Tuning a minibinder against a bacterial phosphatase domain protein

The starting design is a helical minibinder of 67 residues that rests its first and third helices against a bacterial phosphotyrosine protein phosphatase I domain-containing protein. All structures here are computed, so every effect on binding is a prediction and not a measurement.

Target sequence: MKKILVLCTGNSCRSIMAEAAINHYLKDQFIAYSAGVQPSVINPWAVRVLSELGIDTGAYYSKSVTEFLSREDLDLVITVCDHARESCPVFLKPVQQVHLGIEDPAPYSGLPEEEALPYFRKALEDVIDKVLGYLKTLD

Starting binder sequence: RQYSPAERRYLGAVSLAYRKLMALEYRKGNLEKVEELAREYLEKYPDGPNVENVREYYRAVRKKLAQ

Computed backbone of the complex, before any changes:
Amino acid sequence: MKKILVLCTGNSCRSIMAEAAINHYLKDQFIAYSAGVQPSVINPWAVRVLSELGIDTGAYYSKSVTEFLSREDLDLVITVCDHARESCPVFLKPVQQVHLGIEDPAPYSGLPEEEALPYFRKALEDVIDKVLGYLKTLD
Amino acid sequence: RQYSPAERRYLGAVSLAYRKLMALEYRKGNLEKVEELAREYLEKYPDGPNVENVREYYRAVRKKLAQ
Repeated sequence: MKKILVLCTGNSCRSIMAEAAINHYLKDQFIAYSAGVQPSVINPWAVRVLSELGIDTGAYYSKSVTEFLSREDLDLVITVCDHARESCPVFLKPVQQVHLGIEDPAPYSGLPEEEALPYFRKALEDVIDKVLGYLKTLD
Repeated sequence: RQYSPAERRYLGAVSLAYRKLMALEYRKGNLEKVEELAREYLEKYPDGPNVENVREYYRAVRKKLAQ
């Protein structure tokens, strides 16, 4: 089982989506974690669009990347926003890092439901296409 | 603390150098050197860039040394 850490800035949307989707669809091959360089709270729209696909988020929460800096068992770190790529921390045990940028839906969080949801659905679709697509190519 | 832009660039480079050196020494198994570097950084730059990351390195290395 390969252990994957997905990083974004807040660990509120894109990296949570990736953690949840990987653990849901690719659980036989990967164990996913997520973290933020400046952690906040999970975006309710991220929870909503994951639930539309039957993916439960009850066990997930936003957390700091500092919790992972001393891990010796991570196989891959994926950054999904430019800020996380530029601020990607130094891990004590070297680990491969890959950047798979996903457009941030957070600016649309304040819109009415019918206007906000398409942006969050798009972000989840992009996560599945890019992040899980990448993982499926690994031997 | 308010740092000038030049001070921020300098401190950022210092922080990165310490953290990269700590990772290098960790890979060599030189855990006491990692502890020393972490302690030195925390004393010199208690409000410096990435100080929380250095605190985690310090905690992790001290835990390993206690084993």

From helix 1 of the binder, R19 and K20 lie against target V90, R27 meets target P94, and Y26 touches target L92 and hydrogen bonds to target E72. From helix 3, N53 touches target L69, E56 hydrogen bonds to target S70, and K64 forms a salt bridge with target E72. Binder Y57 sits against target L69 and L92 and hydrogen bonds to the backbone of target V90.

Each candidate is made from the baseline, the best design so far, and compared with it. Replacements are always in the binder, and so are residues not marked as the target's.

What does R19Q do in helix 1, where the arginine lies against target V90?

Prediction: It is predicted to boost binding greatly and becomes the baseline. Glutamine keeps the contact with target V90. A shorter, uncharged side chain may suit this nonpolar spot, though the contacts alone do not explain the gain.

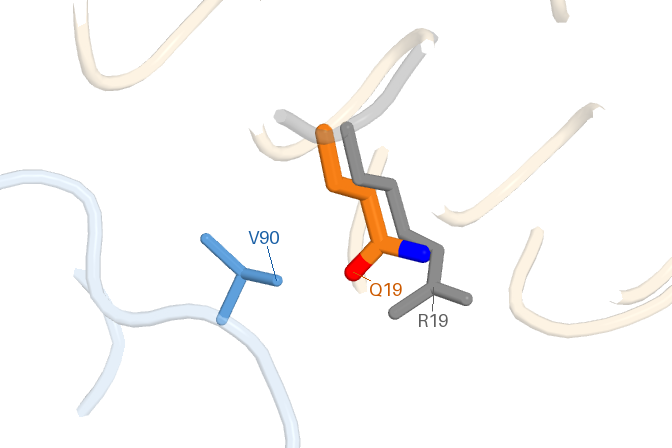
R19Q beside target V90, with the old side chain gray, the new one orange and the target's residues blue. Dashes in these pictures mark polar contacts in a single prediction; the text goes by what most predictions agree on, which may be fewer bonds.

Y57 in helix 3 touches target L69 and L92 and hydrogen bonds to the backbone of target V90. How does Y57K fare?

Prediction: This replacement is predicted to diminish binding sharply, and the baseline stands. The candidate cannot be placed reliably on the target. Lysine probably cannot stand in for a ring that covers two leucines while offering a hydroxyl to the backbone.

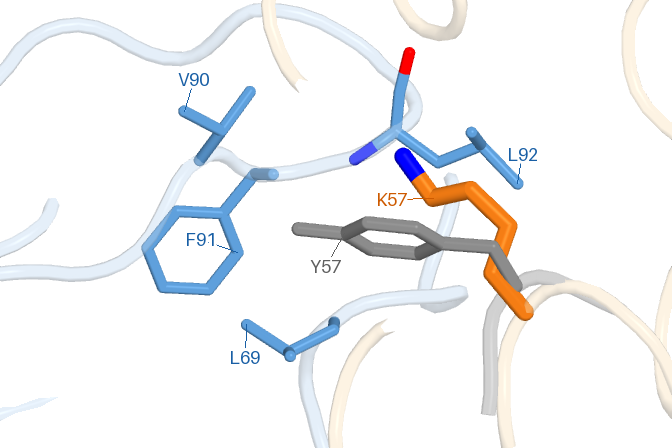
Y57K laid onto the earlier design's pose, with target L69, V90, F91 and L92.

Near the end of helix 3, K64 forms a salt bridge with target E72. What follows from K64N?

Prediction: The change is predicted to diminish binding, so lysine stays. Asparagine makes no lasting contact with the target, and the lost charge pairing is a likely cause.

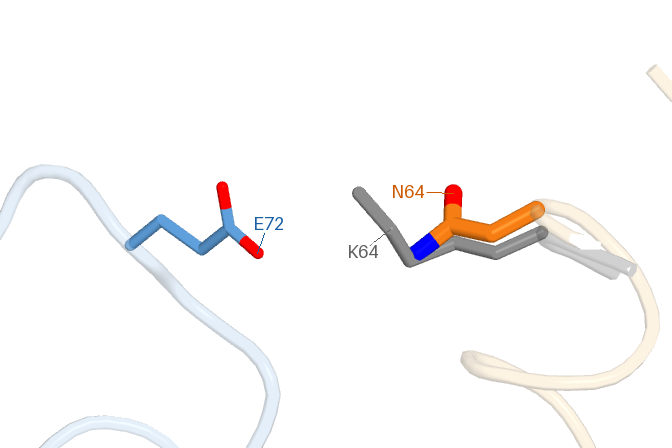
K64N with target E72.

In the current baseline, neither R9 nor R27 in helix 1 holds a consistent contact with the target. What is the effect of R9K/R27I?

Prediction: The pair is predicted to boost binding, and both replacements are carried forward. K9 remains off the interface, while I27 settles against target P94. A nonpolar side chain on the proline ring is a plausible reason, but neither replacement is tested alone.

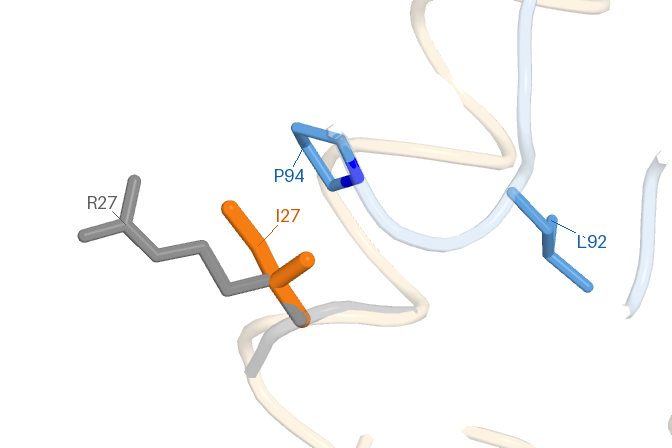
R27I with target L92 and P94.

K64 still pairs with target E72 in this updated baseline. How does K64N fare here?

Prediction: Once again it is predicted to diminish binding and is set aside. Asparagine only grazes target E72, and its short, neutral side chain presumably cannot make up for the salt bridge.

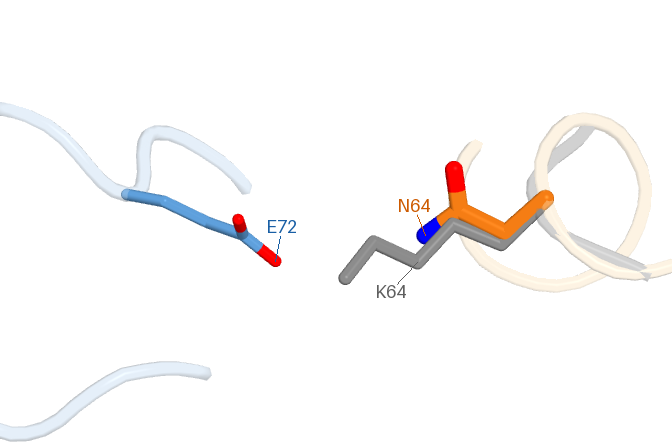
K64N in the updated baseline, with target E72.

In helix 1, A13 has no regular partner on the target, and I27 rests on target P94. What comes of A13P/I27Q?

Prediction: Binding is predicted to stay about the same, and the baseline is retained. P13 remains out of contact, and Q27 also rests on target P94, which suggests that this contact does not require isoleucine. Proline often disturbs helices, but the pair shows no net cost.

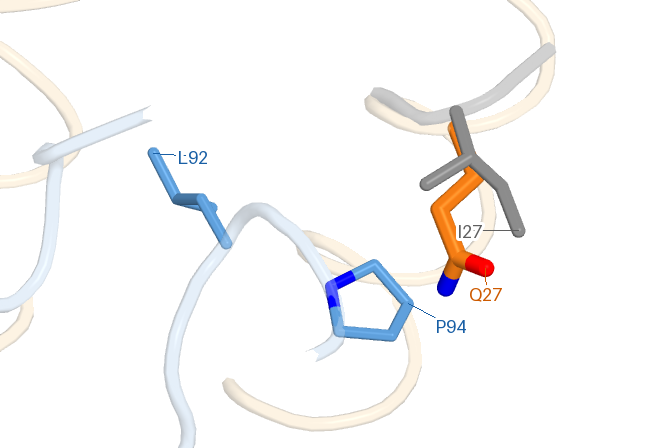
I27Q with target L92 and P94.

Q19 touches target V90, A23 touches target L92, Y57 engages target L69, V90 and L92, and K64 pairs with target E72. What happens with Q19F/A23M/Y57T/K64Y?

Prediction: Together they are predicted to diminish binding severely, and none is kept. No dependable bound arrangement emerges. Removing Y57 and K64 each carried a cost earlier, so both are suspects, but the blame cannot be divided among the four replacements.

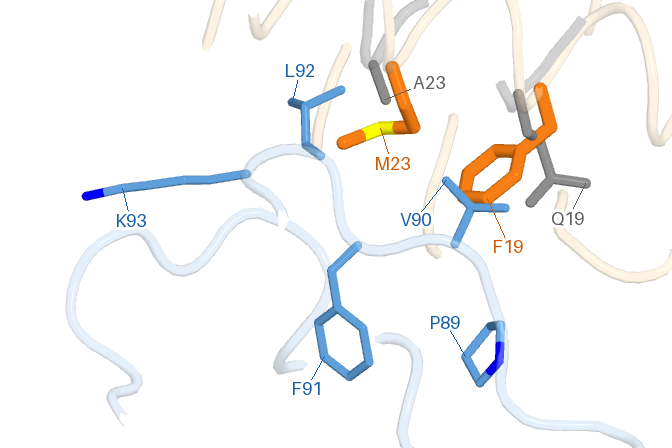
A23M and Q19F laid onto the earlier design's pose, with target P89 through K93.

M22 brushes target L92, I27 rests on target P94, V54 has no stable target contact, and A60 just reaches target S70. How does M22I/I27Q/V54L/A60V compare?

Prediction: This candidate is predicted to boost binding, and all four replacements enter the baseline. V60 now sits firmly against target S70, while the other three behave much like their predecessors. Elsewhere, E52 gains contact with target T66, and E56 trades its hydrogen bond to target S70 for contact with target T66 and L69. A23 eases off target L92, and Y26 no longer presses against target E72. Helix 3 may be seated more snugly, though no single replacement can take the credit.

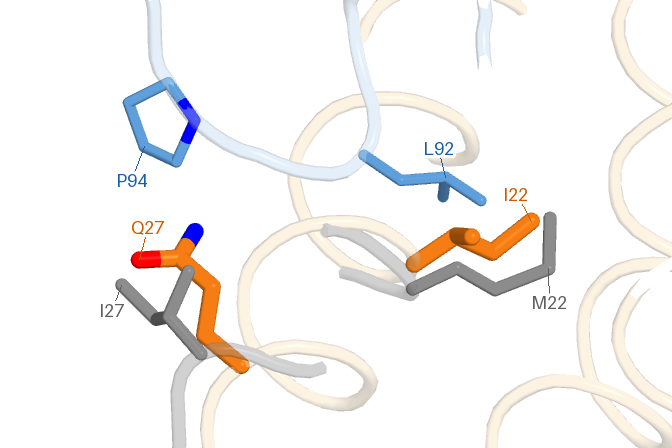
I27Q and M22I with target L92 and P94.

N53 in helix 3 lies against target L69. What does N53D do?

Prediction: Aspartate is predicted to diminish binding and is not adopted. It still touches target L69, but E52 loses its contact with target T66. Since the shape hardly changes, the cost may come from placing a negative charge beside a leucine and near the binder's own E52 and E56.

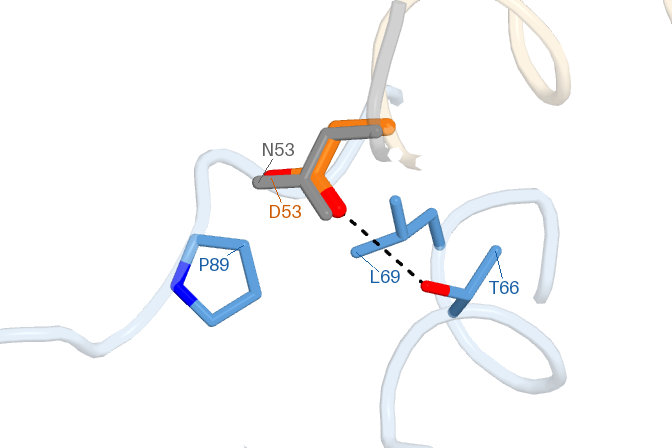
N53D with target T66, L69 and P89.

Q27 in helix 1 meets target P94, and E52 in helix 3 meets target T66. What is the result of Q27R/E52F?

Prediction: The combination is predicted to diminish binding greatly, leaving the baseline as it is. R27 still reaches target P94, whereas F52 only skims target T66. Either that looser contact or the added charge near the proline could contribute, and this candidate does not separate them.

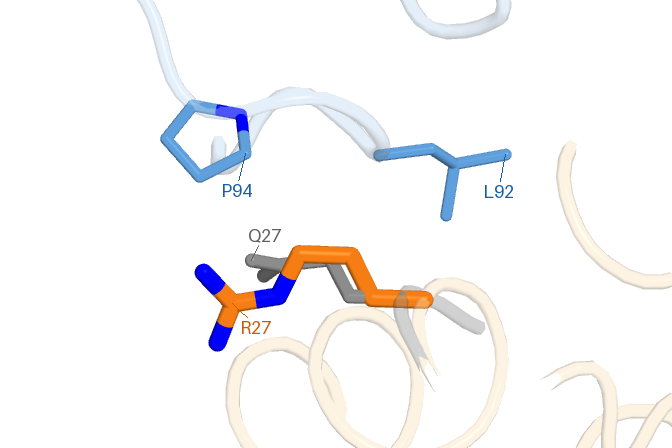
Q27R with target L92 and P94.

At this stage K64 has no persistent contact with the target. How does K64Y turn out?

Prediction: It is predicted to diminish binding steeply, and lysine remains. Tyrosine finds no persistent partner either, so the contacts do not explain the result. One possibility is that lysine's positive charge helps near target E72 even without a fixed salt bridge.

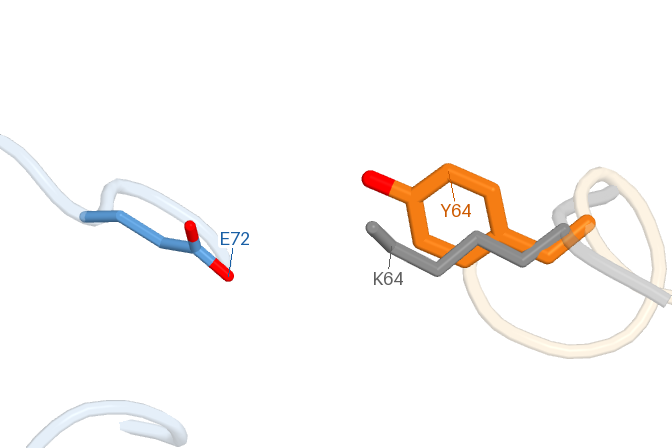
K64Y with target E72.

The partner of N53 is still target L69. What happens with N53Y?

Prediction: Tyrosine is predicted to boost binding and joins the baseline. Its ring nestles among target V65, T66, L69 and P89, and it hydrogen bonds to the backbone of target S87. Q19 also gains a hydrogen bond to the backbone of target V90, while Y26 loses its bond to target E72. Tyrosine appears to fill a largely nonpolar hollow that asparagine and aspartate are too small to span.

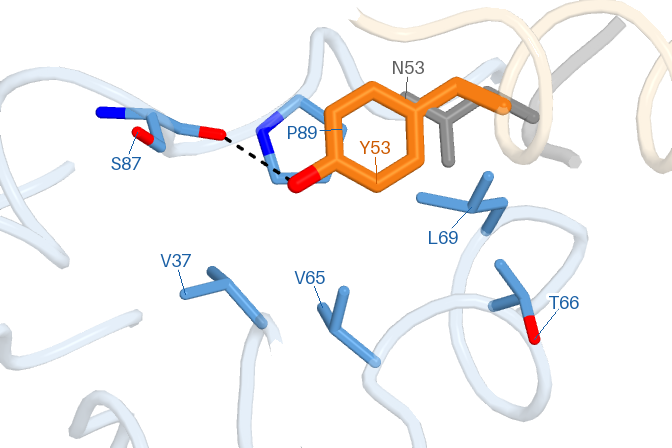
N53Y with target V37, V65, T66, L69, S87 and P89.

One helical turn along, E56 lies across target T66 and L69. How does E56Y fare?

Prediction: This replacement is predicted to diminish binding sharply and is dropped. Y56 keeps both contacts and adds target S70, including a hydrogen bond, but Y53 loses its bond to the backbone of target S87. The second ring may disturb its neighbor, so extra contacts need not mean a better interface.

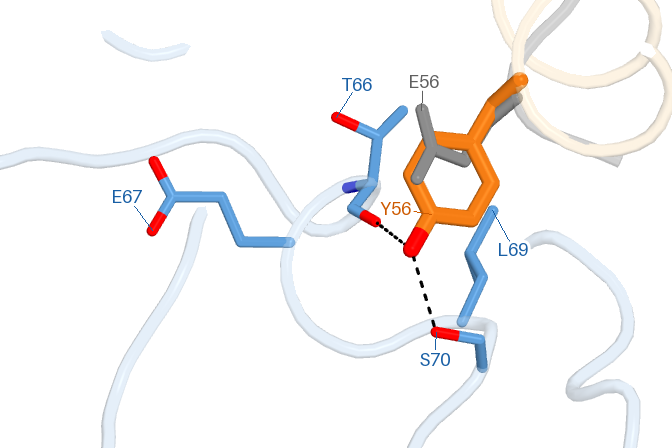
E56Y with target T66, E67, L69 and S70.

What about E56M, starting from the same glutamate against target T66 and L69?

Prediction: Methionine is predicted to diminish binding, so glutamate stays. M56 touches the same target residues, and Y26 regains its hydrogen bond to target E72. These contacts do not account for the decline, which hints that glutamate's charge or polarity matters.

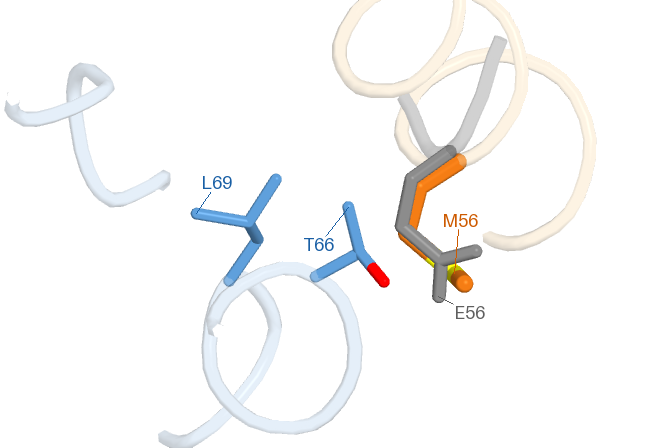
E56M with target T66 and L69.

A23 lightly contacts target V90, F91 and L92, while E56 rests on target T66 and L69. What does A23L/E56R bring?

Prediction: The pair is predicted to diminish binding greatly, and neither is retained. L23 presses against target V90, L92 and P94, while Q27 loses its hold on that proline. R56 keeps the old contacts and hydrogen bonds to the backbone of target T66. Crowding by leucine or the reversed charge at position 56 might be responsible.

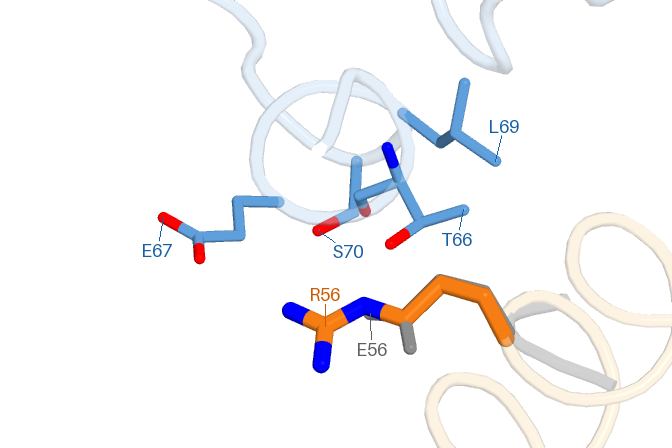
E56R with target T66, E67, L69 and S70.

Q19 now both touches target V90 and hydrogen bonds to its backbone. What is the effect of Q19E?

Prediction: The swap is predicted to diminish binding, and glutamine is kept. E19 preserves both interactions, so charge is the likelier explanation. Taken with R19Q, this suggests that the spot prefers a neutral amide to a charge of either sign.

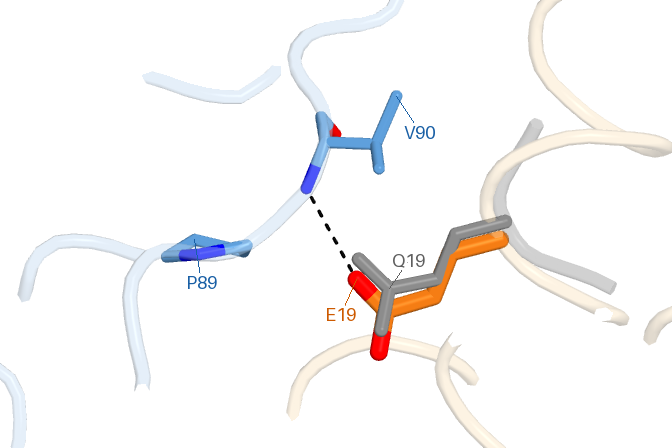
Q19E with target P89 and V90.

Q19 engages target V90, and Q27 touches target P94 and bonds to the backbone of target L92. Y53 spans target V65, T66, L69, S87 and P89, and E56 lies on target T66 and L69. What comes of Q19H/Q27L/Y53Q/E56D?

Prediction: The set is predicted to diminish binding severely, and the baseline holds. How this candidate would sit on the target is uncertain. Exchanging three side chains that bond to the target's backbone, while shortening a fourth, probably removes too much support, though the individual effects are unknown.

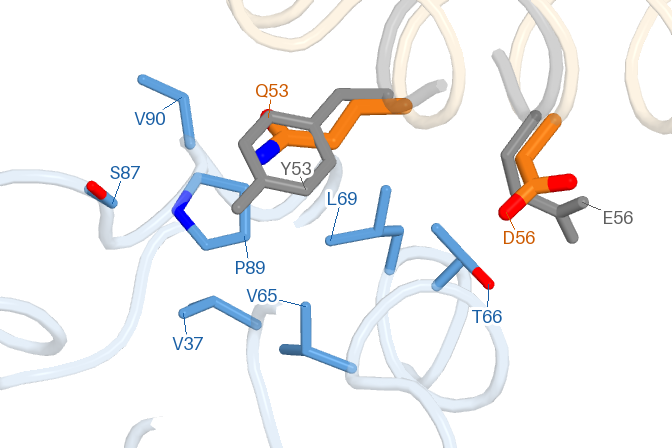
Y53Q and E56D laid onto the earlier design's pose, with target V37, V65, T66, L69, S87, P89 and V90.

K20 in helix 1 grazes target V90, and V60 in helix 3 sits against target S70. How does K20L/V60S compare?

Prediction: This candidate is predicted to diminish binding greatly and is set aside. L20 makes fuller contact with target V90, but S60 only brushes target S70 and L92. Y26 and K64 recover their hydrogen bond and salt bridge to target E72, while Y53 loses its bond to target S87. The binder may shift toward target E72 at the expense of Y53, though neither replacement is isolated.

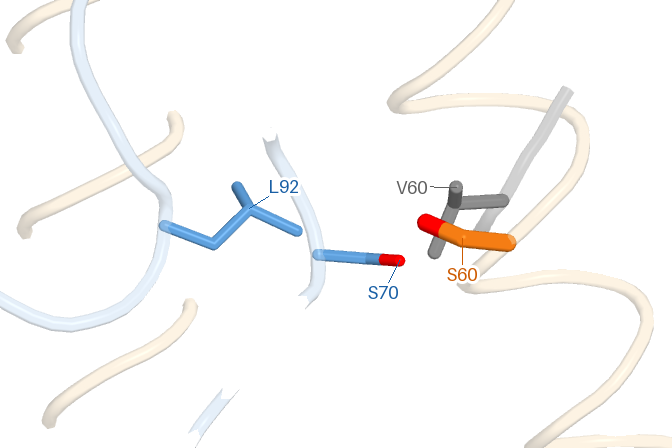
V60S with target S70 and L92.

The best design overall is the baseline established by N53Y. It carries R9K/R19Q/M22I/R27Q/N53Y/V54L/A60V, which together are predicted to boost binding greatly over the start, and its interface is modelled with confidence.

Final binder sequence: RQYSPAERKYLGAVSLAYQKLIALEYQKGNLEKVEELAREYLEKYPDGPNVEYLREYYRVVRKKLAQ

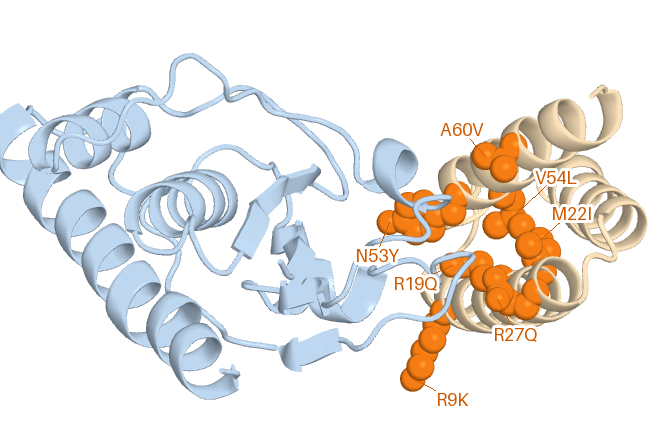
The whole final complex, with the target pale blue, the binder pale orange and the side chains that differ from the start as orange spheres.

For this target, the predictions favor a binder that covers the nonpolar surface around target L69, V90 and L92 while hydrogen bonding to the nearby loop backbone. Two tyrosines on helix 3 do both jobs: Y53 fills the space among target V65, T66, L69 and P89 and bonds to target S87, and Y57 bridges target L69 and L92 and bonds to target V90. Glutamate is the preferred residue among those tried at position 56, and valine at 60 supplies contact with target S70, although it is only assessed alongside other replacements. On helix 1, neutral glutamine is favored at 19, Y26 covers target L92, and either glutamine or isoleucine at 27 can rest on target P94.

The predictions argue against a charged side chain at 19, aspartate at 53, tyrosine or methionine at 56, and giving up the tyrosine at 57. They also favor keeping lysine at 64, even when its salt bridge is absent, and avoiding added contacts that come at the expense of the hydrogen bond from Y53 to the target's backbone.